Student: Which surface does this antibody Fv cover on its target, a nucleotidyltransferase family protein from an unclassified Oleiphilus?

Target: MPVRPTFKGQPFGLSPDYVQVIAGIVYAVPSVEKAVIFGSRVKGNFHKGSDVDIALYGDLDYSTVSHIQYQLNEETKIPLFFDVVAYSLLENDALKEHIDRVGQLVPGQNS

Starting design: VH: QVQLKESGPGILQPSQTLSLTCSFSGFSAKEEGGYSSWIRQPSGKGLEWLAHIDWDDDKAYNPSLKSRLKISKDTSNNQVFLKITSVDTADTATYYCVQNRGRYWGQGTSVTVSS VL: DIVLTQSPGSLAVSLGQRATISCRASESLSGLINNKLHWYQQKPGQPPKLLIYRASNLRSGIPDRFSGSGSRTDFTLTINPVEADDVATYYCQQQYKIPRTFGAGTKLEIK

Modelled complex:
């Protein structure tokens, strides 16, 4: 199992409570099969103010993705900005390759 | 509901130290005090970012004010502080406490540095 | 420092018309997915209020007659239709680099 990047002992450089809130929002949508965090937060070279980049897998449309992004940005008190994409809707092969290479799972709630 | 209130001295003389306090409420108690910034605006002019402090006590400062700025926080009392040393008339402005990267702003506190 | 150039400096529009405000950055504001450019409205005697974050995302509670577009260095705030309540100064801000910087503002008036 690959080791997740941490910052001050926290996965993704995020508190466990923030990770739980994120998981609660993304996995509340039945068509989300899994969610991964990608970009700088999984490469160990991020800054504390970095955006949180999330890729969702599943049979998703743009309106569902936009709603999840809205919830993360507007309906939490997490002091960060979130970018949410659906993997299946991406047309940028380089971005897909990045997500495939570095994406790390957002743990499911209460398994 | 998030609420922010700035307080400061109102009027200073040149060379004094400006001390500002931001008191806030309505954030989750589970995490450190979020992400706080100070931004100022001289009367009738634009906005200038001064400093920020995040939940991990990491800080950044506007280099144009060099070492005159000090930002700090008291998480247990939900307060963020800014000090500006050696003020002059160019520091006359309204000072805003800003939370969560611009999502929440205080009403501002007016500071005049008079000769 | 990243310089943000807003145009026009002021404009007067009739009620019901479209207003368009431009912000040009001296270097690209592109993150991995979105651009780190924000729009604020400031009415006289009030603090700025966040309208649009990361180029195109509408802040909760802001009417959808406000919209943002653009990428990299060229960004636009559109108000359509303009209403009397929209009389204000509008600022763009970048959060891509330290120091965070603002445009000089655009004053909107009803003619």
């Amino acid at each position: 199992m690959p080791v997740r990047p941490t910052f001050k002992g926290q996965p993704f450089g995020l508190s466990p409570d923030y990770v739980q809130v994120i998981a609660g929002i993304v996995y509340a949508v039945p068509s989300v099969e899994k969610a991964v965090i990608f970009g700088s937060r999984v490469k160990g070279n991020f800054h504390k103010g970095s955006d949180v980049d999330i890729a969702l897998y599943g049979d998703l449309d743009y309106s569902t993705v936009s709603h999840i992004q809205y919830q993360l940005n507007e309906e939490t008190k997490i002091p960060l900005f979130f970018d949410v994409v659906a993997y299946s809707l991406l047309e940028n092969d380089a971005l897909k390759e990045h997500i495939d290479r570095v994406g790390q799972l957002v743990p499911g709630q209460n398994s | 509901q998030v609420q922010l209130k700035e307080s400061g001295p109102g009027i200073l003389q040149p060379s004094q130290t400006l001390s500002l306090t931001c008191s806030f409420s309505g954030f989750s108690a589970k995490e450190e005090g979020g992400y706080s910034s100070w931004i100022r605006q001289p009367s009738g002019k634009g906005l200038e970012w001064l400093a920020h402090i995040d939940w991990d006590d990491d800080k950044a400062y506007n280099p144009s004010l060099k070492s005159r700025l000090k930002i700090s926080k008291d998480t247990s009392n939900n307060q963020v502080f800014l000090k500006i040393t050696s003020v002059d008339t160019a520091d006359t402005a309204t000072y805003y406490c800003v939370q969560n990267r611009g999502r929440y702003w205080g009403q501002g506190t007016s500071v005049t540095v008079s000769s | 420092d990243i310089v943000l150039t807003q145009s026009p400096g002021s404009l007067a529009v009739s009620l019901g018309q479209r207003a368009t405000i431009s912000c040009r950055a001296s270097e690209s504001l592109s993150g991995l997915i979105n651009n780190k450019l924000h729009w604020y409205q400031q009415k006289p005697g009030q603090p700025p209020k966040l309208l649009i974050y990361r180029a195109s995302n509408l802040r909760s509670g802001i009417p959808d007659r406000f919209s943002g577009s653009g990428s990299r260095t060229d960004f636009t705030l559109t108000i359509n239709p303009v209403e009397a309540d929209d009389v204000a100064t509008y600022y763009c801000q970048q959060q891509y680099k330290i120091p965070r910087t603002f445009g000089a503002g655009t004053k909107l008036e009803i003619k």

Tutor: It covers a patch around the target's P79 and F81, flanked by K48 and the acidic E74 and D83. Numbering runs sequentially along each chain, without an antibody scheme. All structures and binding effects here are predictions, not measurements.

Student: Heavy-chain Y35 rests on the target's P79; light-chain Y53 touches N73 and F81 and hydrogen-bonds to E74. Should Y35R with Y53I be avoided?

Tutor: As a pair here, yes: predicted binding drops sharply. No reliable complex emerges, so contacts cannot explain why.

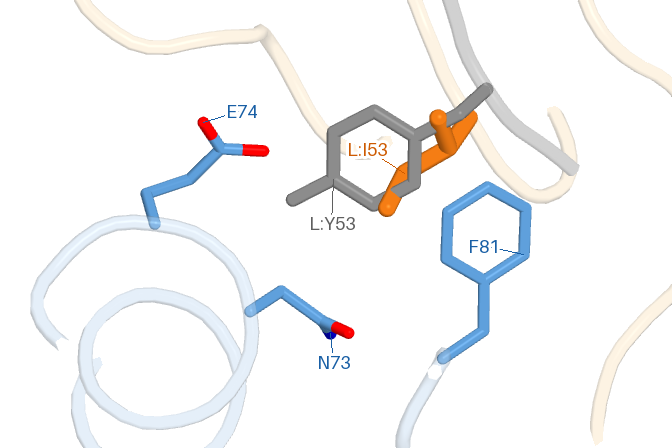
Light-chain Y53I near N73, E74 and F81, with the old side chain gray, the new orange and the target blue. These views use one predicted model apiece and draw its polar contacts as dashes; only those that persist from model to model count as bonds in the text.

Student: Heavy-chain G34 grazes P79; light-chain L32 meets F38, L95 and H98. Tell me plainly whether G34Y with L32K helps or harms.

Tutor: It harms predicted binding. Y34 adds little and K32 keeps only H98, perhaps because lysine suits that greasy patch poorly.

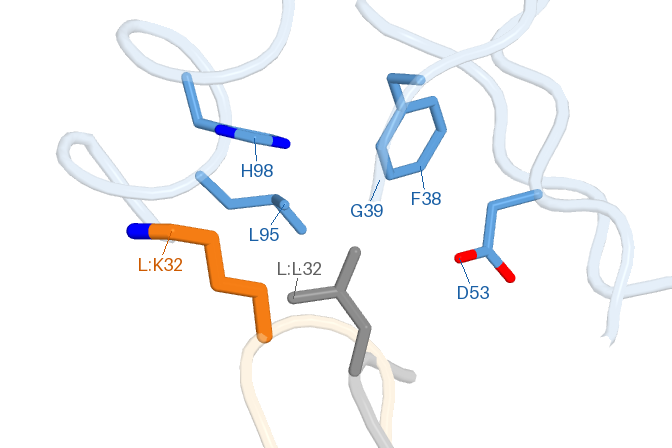
Light-chain L32K near F38, L95 and H98.

Student: Heavy-chain R103 hydrogen-bonds to N73 and L80 and, like light-chain H38, touches F81. Light-chain L32 and I33 cover F38. Suppose heavy-chain R103V and light-chain L32R, I33L and H38Q were present. Would binding be poorer?

Tutor: Yes, predicted to be far poorer, with no trustworthy placement. Valine cannot make arginine's side-chain bonds, but any of the four could be responsible.

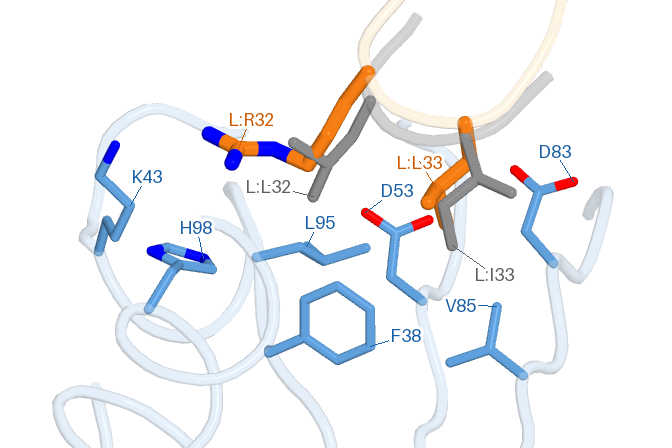
Light-chain I33L and L32R near F38, D83 and L95.

Student: Heavy-chain D54 touches K48, and R101 touches F81 and bonds to G49's backbone. Heavy-chain G33 and light-chain I98 lack steady contacts. Should heavy-chain G33S, D54Y and R101E with light-chain I98V be avoided?

Tutor: Yes, predicted binding falls steeply, and the complex is too uncertain to interpret.

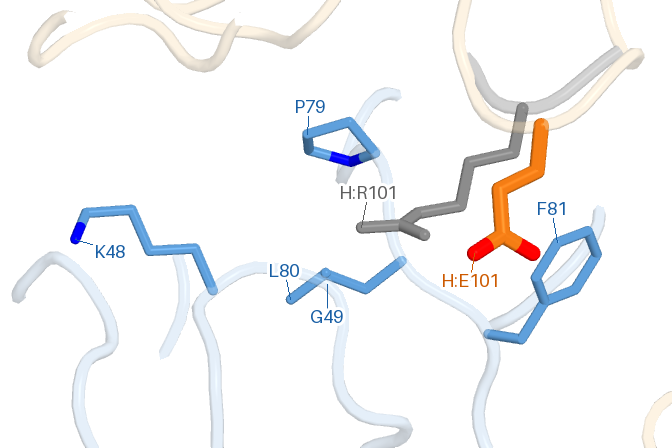
Heavy-chain R101E near G49 and F81.

Student: Heavy-chain Y35 lies against P79; light-chain S60 hydrogen-bonds to Y70 and, through its backbone, to E74. Does Y35R with S60I help or harm?

Tutor: It helps predicted binding, and this becomes the incumbent. I60 gives up the Y70 bond but lies against Y70 and keeps the E74 bond. R35 only brushes H47, while heavy-chain E31 and E32 gain bonds to Y18 and S15. That loop's new contacts may matter, though neither substitution is isolated.

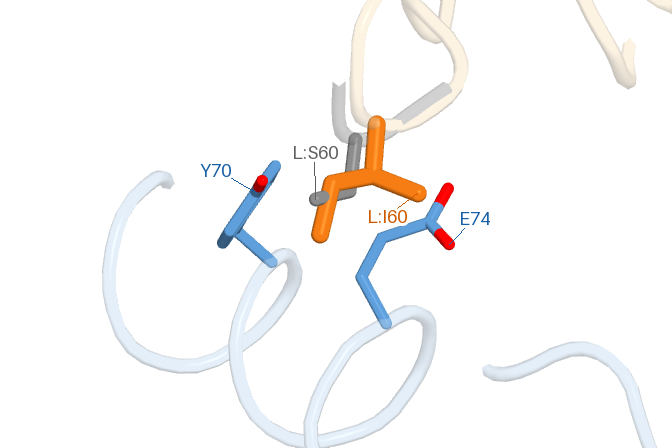
Light-chain S60I near Y70 and E74.

Student: Heavy-chain R101 now bonds to the backbones of G49 and P79 and touches F81. Suppose it were R101Q. Would the binder be poorer?

Tutor: Yes, poorer in the model. Q101 keeps F81 but loses both bonds, probably through shorter reach, and the recent E31 and E32 bonds disappear.

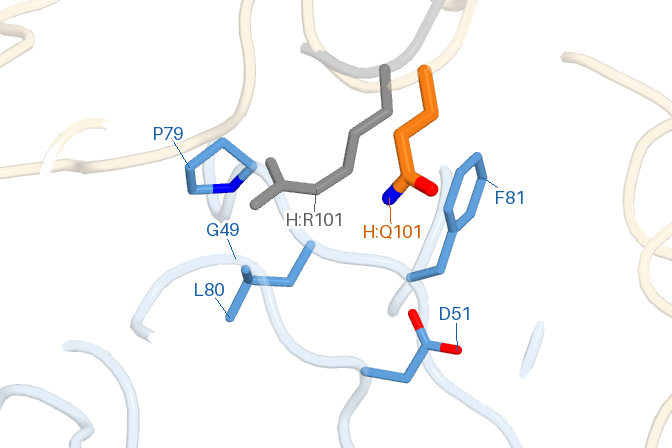
Heavy-chain R101Q near G49, P79 and F81.

Student: Heavy-chain G33 skims P79 and L80, W55 touches K48, and R101 holds G49, P79 and F81. Light-chain Y96 has no lasting contact. Should heavy-chain G33D, W55M and R101Q with light-chain Y96L be avoided?

Tutor: No, they boost predicted binding and give the new incumbent. Here Q101 does bond to G49, and heavy-chain K30 settles against Y18, K77 and I78. D33 makes only faint contact, and M55 and L96 nothing steady. The gain may come from repositioned loops, with no single substitution earning the credit.

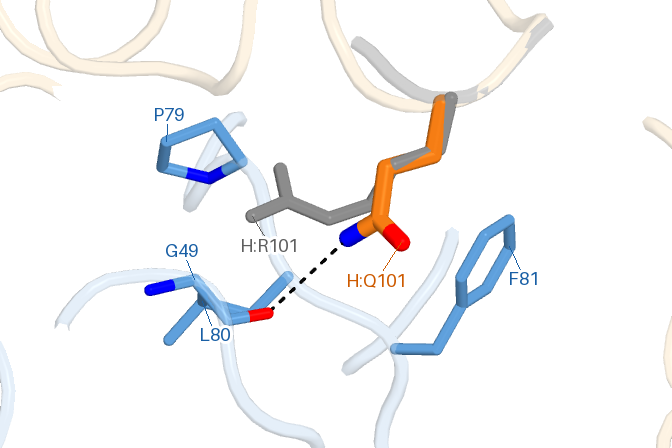
Heavy-chain R101Q near G49, L80 and F81.

Student: Heavy-chain Q101 bonds to G49 and touches F81. Tell me plainly whether Q101V helps or harms.

Tutor: It harms modelled binding. Valine keeps F81 but has no side-chain donor for G49's backbone, which likely matters.

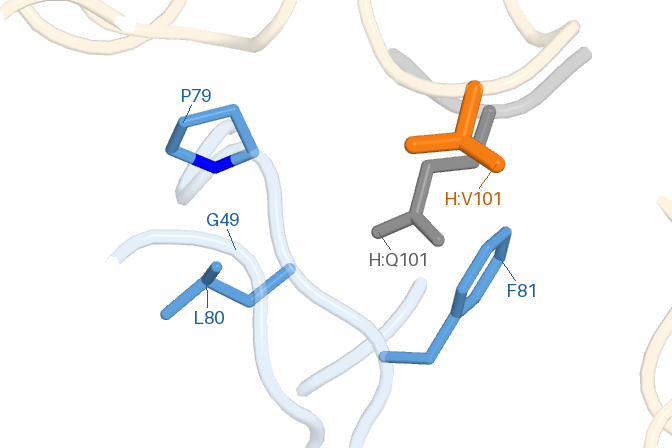
Heavy-chain Q101V near G49 and F81.

Student: Light-chain N34 hydrogen-bonds to Q69 and D83. Would N34I make a poorer binder?

Tutor: Yes, by prediction. Isoleucine still touches D83 but forms neither bond, plausibly leaving these polar groups less satisfied.

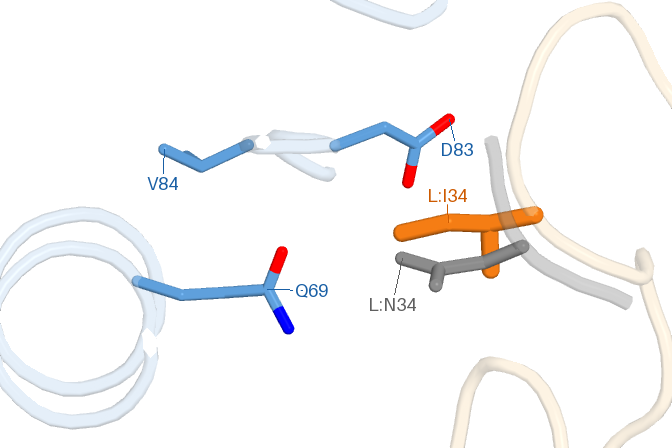
Light-chain N34I near Q69 and D83.

Student: Light-chain I60 touches E74 and bonds to it through its backbone. Should I60P be avoided?

Tutor: Not necessarily; it is predicted to be about neutral, and the incumbent stays. Proline keeps the contact but lacks a backbone NH, suggesting that bond is dispensable.

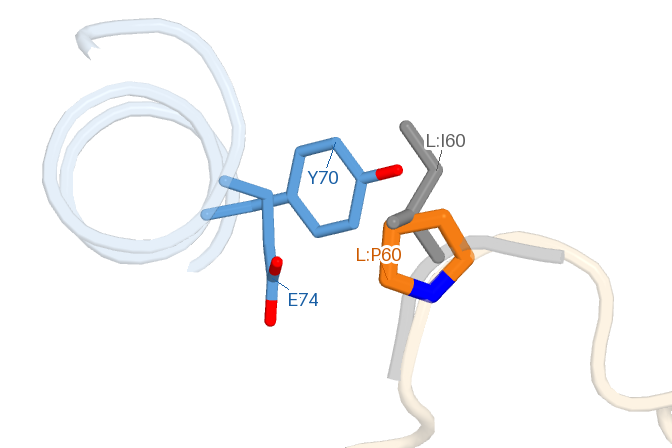
Light-chain I60P near Y70 and E74.

Student: Heavy-chain R103 bonds to the N73 and L80 backbones; light-chain R54 forms salt bridges with D51 and D83. Both touch F81. Does R103I with R54H help or harm?

Tutor: It harms computed binding. Both keep F81, but I103 loses the backbone bonds, and H54 replaces the salt bridges with hydrogen bonds. Either loss could matter, even though light-chain K36 now pairs with D83.

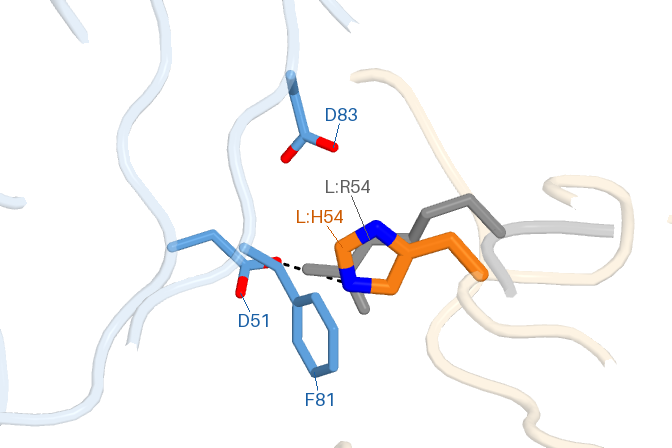
Light-chain R54H near D51, F81 and D83.

Student: Heavy-chain E31 touches K77, and Q101 holds G49 and F81. Light-chain I33 spans F38, D53 and D83 through V85, and I60 meets E74. Suppose heavy-chain E31Y and Q101Y joined light-chain I33L and I60S. Would binding be poorer?

Tutor: Yes, far poorer in the prediction. Y31 adds Y18 and I78, L33 trades V84 for L95, and S60 bonds to Y70. But Y101 loses the G49 bond and heavy-chain K30 leaves K77 and I78, which may outweigh those additions.

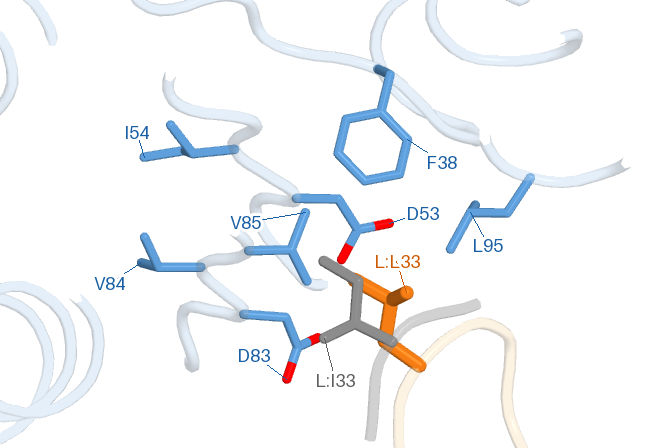
Light-chain I33L near F38, V84 and L95.

Student: Heavy-chain R35 touches G49; light-chain Y53 meets N73 and F81 and bonds to E74. Should R35Y with Y53F be avoided?

Tutor: Yes, predicted binding drops sharply. Y35 adds P79, F53 loses E74, and heavy-chain K30 leaves Y18, K77 and I78. That shift may be costly, but the pair obscures the cause.

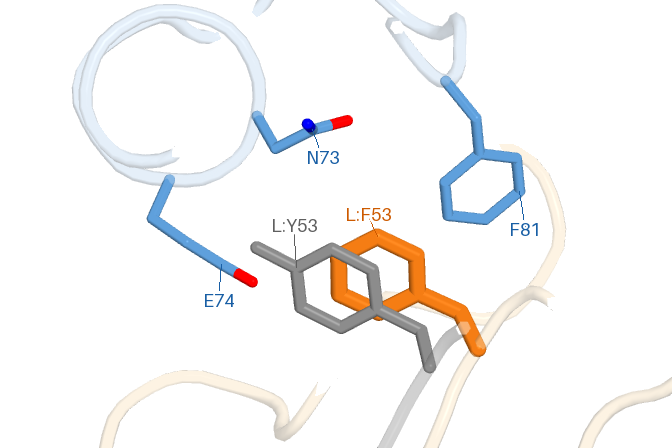
Light-chain Y53F near N73, E74 and F81.

Student: Heavy-chain K30 lies against Y18, K77 and I78, and G34 grazes P79. Light-chain L32 touches F38, and Y53 meets N73, E74 and F81. Tell me whether heavy-chain K30I and G34Y with light-chain L32T and Y53H help or harm.

Tutor: They harm predicted binding. I30 adds V21 and a backbone bond to Y18, while the other three largely preserve their contacts. Heavy-chain D58 loses its bond to H47, but the contacts give no clear explanation.

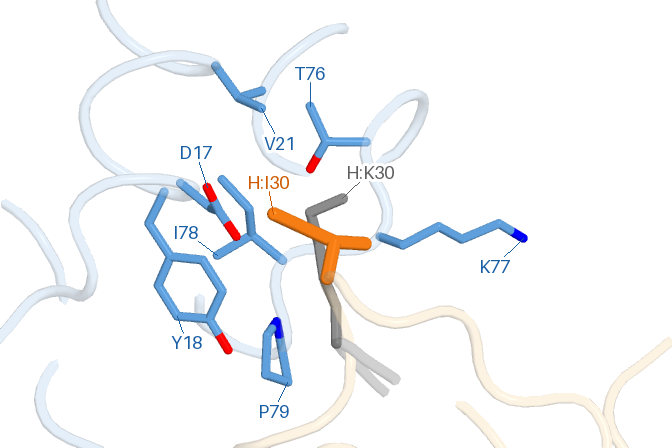
Heavy-chain K30I near Y18, V21, K77 and I78.

Student: Heavy-chain K30 touches Y18, K77 and I78, D33 brushes Y18 and P79, and D58 bonds to H47. Light-chain I60 meets E74. Suppose heavy-chain K30I, D33S and D58K came with light-chain I60S. A poorer binder?

Tutor: Yes, predicted to be much poorer. S33 and S60 change little, but I30 loses K77, K58 hardly reaches H47, and heavy-chain Q101 loses its G49 bond. Lysine may be unwelcome beside the target's H47 and K48, though it is not tested alone.

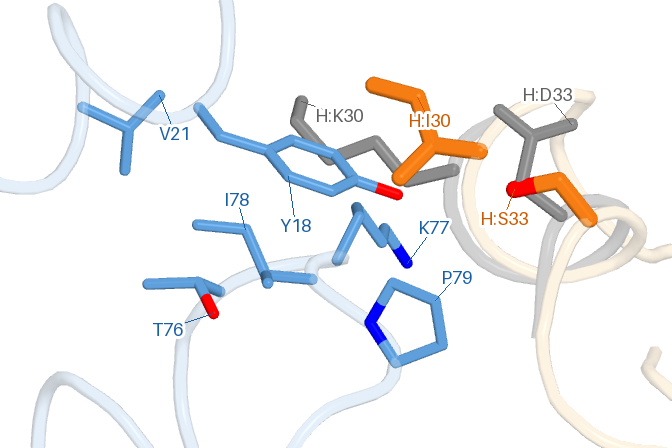
Heavy-chain K30I and D33S near Y18, K77 and P79.

Student: Light-chain Y53, a framework residue, touches N73 and F81 and bonds to E74. Should Y53I alone be avoided?

Tutor: No, it boosts predicted binding and becomes the incumbent. I53 keeps N73 and F81 without E74, and heavy-chain K30 gains a backbone bond to Y18. A compact hydrophobic side chain may fit this background better. The same substitution belongs to the first step's losing pair, so context evidently matters.

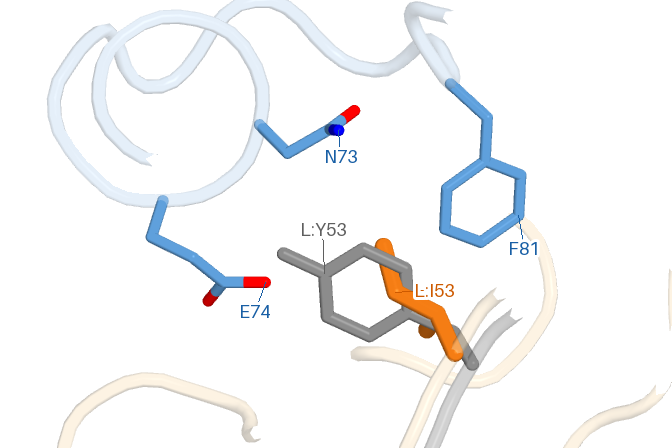
Light-chain Y53I near N73, E74 and F81.

Student: Heavy-chain K30 touches K77 and bonds to Y18 through its backbone; heavy-chain D54 bonds to G49. Do K30N and D54N help or harm?

Tutor: Neither, really, in the predictions, so the incumbent stays. N30 keeps its contacts and adds a bond to T76's backbone, while N54 loses the G49 bond. The effects may cancel.

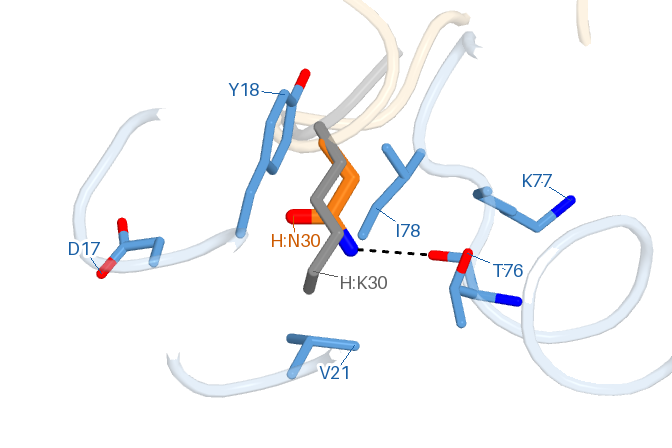
Heavy-chain K30N near Y18, T76 and K77.

Student: Which design comes out best?

Tutor: The one carrying heavy-chain G33D, Y35R, W55M and R101Q with light-chain Y53I, S60I and Y96L. It has a confidently modelled interface and is predicted to bind far better than the start.

Final design: VH: QVQLKESGPGILQPSQTLSLTCSFSGFSAKEEDGRSSWIRQPSGKGLEWLAHIDMDDDKAYNPSLKSRLKISKDTSNNQVFLKITSVDTADTATYYCVQNQGRYWGQGTSVTVSS VL: DIVLTQSPGSLAVSLGQRATISCRASESLSGLINNKLHWYQQKPGQPPKLLIIRASNLRIGIPDRFSGSGSRTDFTLTINPVEADDVATYYCQQQLKIPRTFGAGTKLEIK

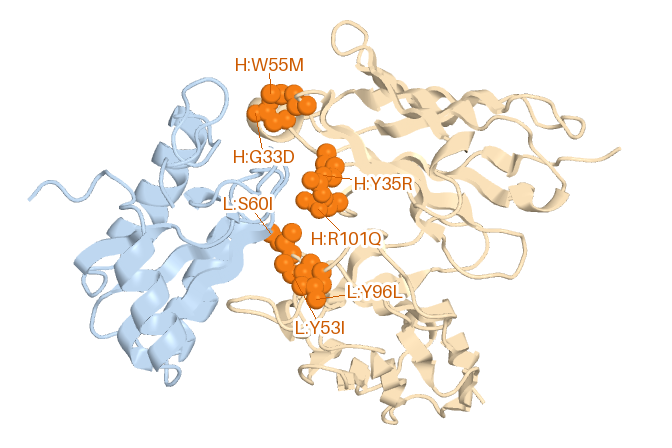
The whole final complex, target pale blue and binder pale orange, with side chains that differ from the start as orange spheres.

Student: What does this target want from a binder?

Tutor: The predictions favor surrounding its F81 while satisfying nearby polar groups. On the heavy chain, that means a donor at 101 that reaches G49's backbone and, less certainly, R103 for the N73 and L80 backbones, D58 beside H47, and position 30 against Y18 and K77.

On the light chain, they favor polar N34 for Q69 and D83, and isoleucine at 53 against F81 in this background. Hydrophobic L32 and I33 on F38, and R54 for the acidic D51 and D83, also look worth keeping, though they change only in combinations. Position 60 tolerates proline.

They disfavor trading the hydrogen bonds at heavy-chain 101 or light-chain 34 for purely hydrophobic contact, and they caution against judging a substitution apart from its neighbors.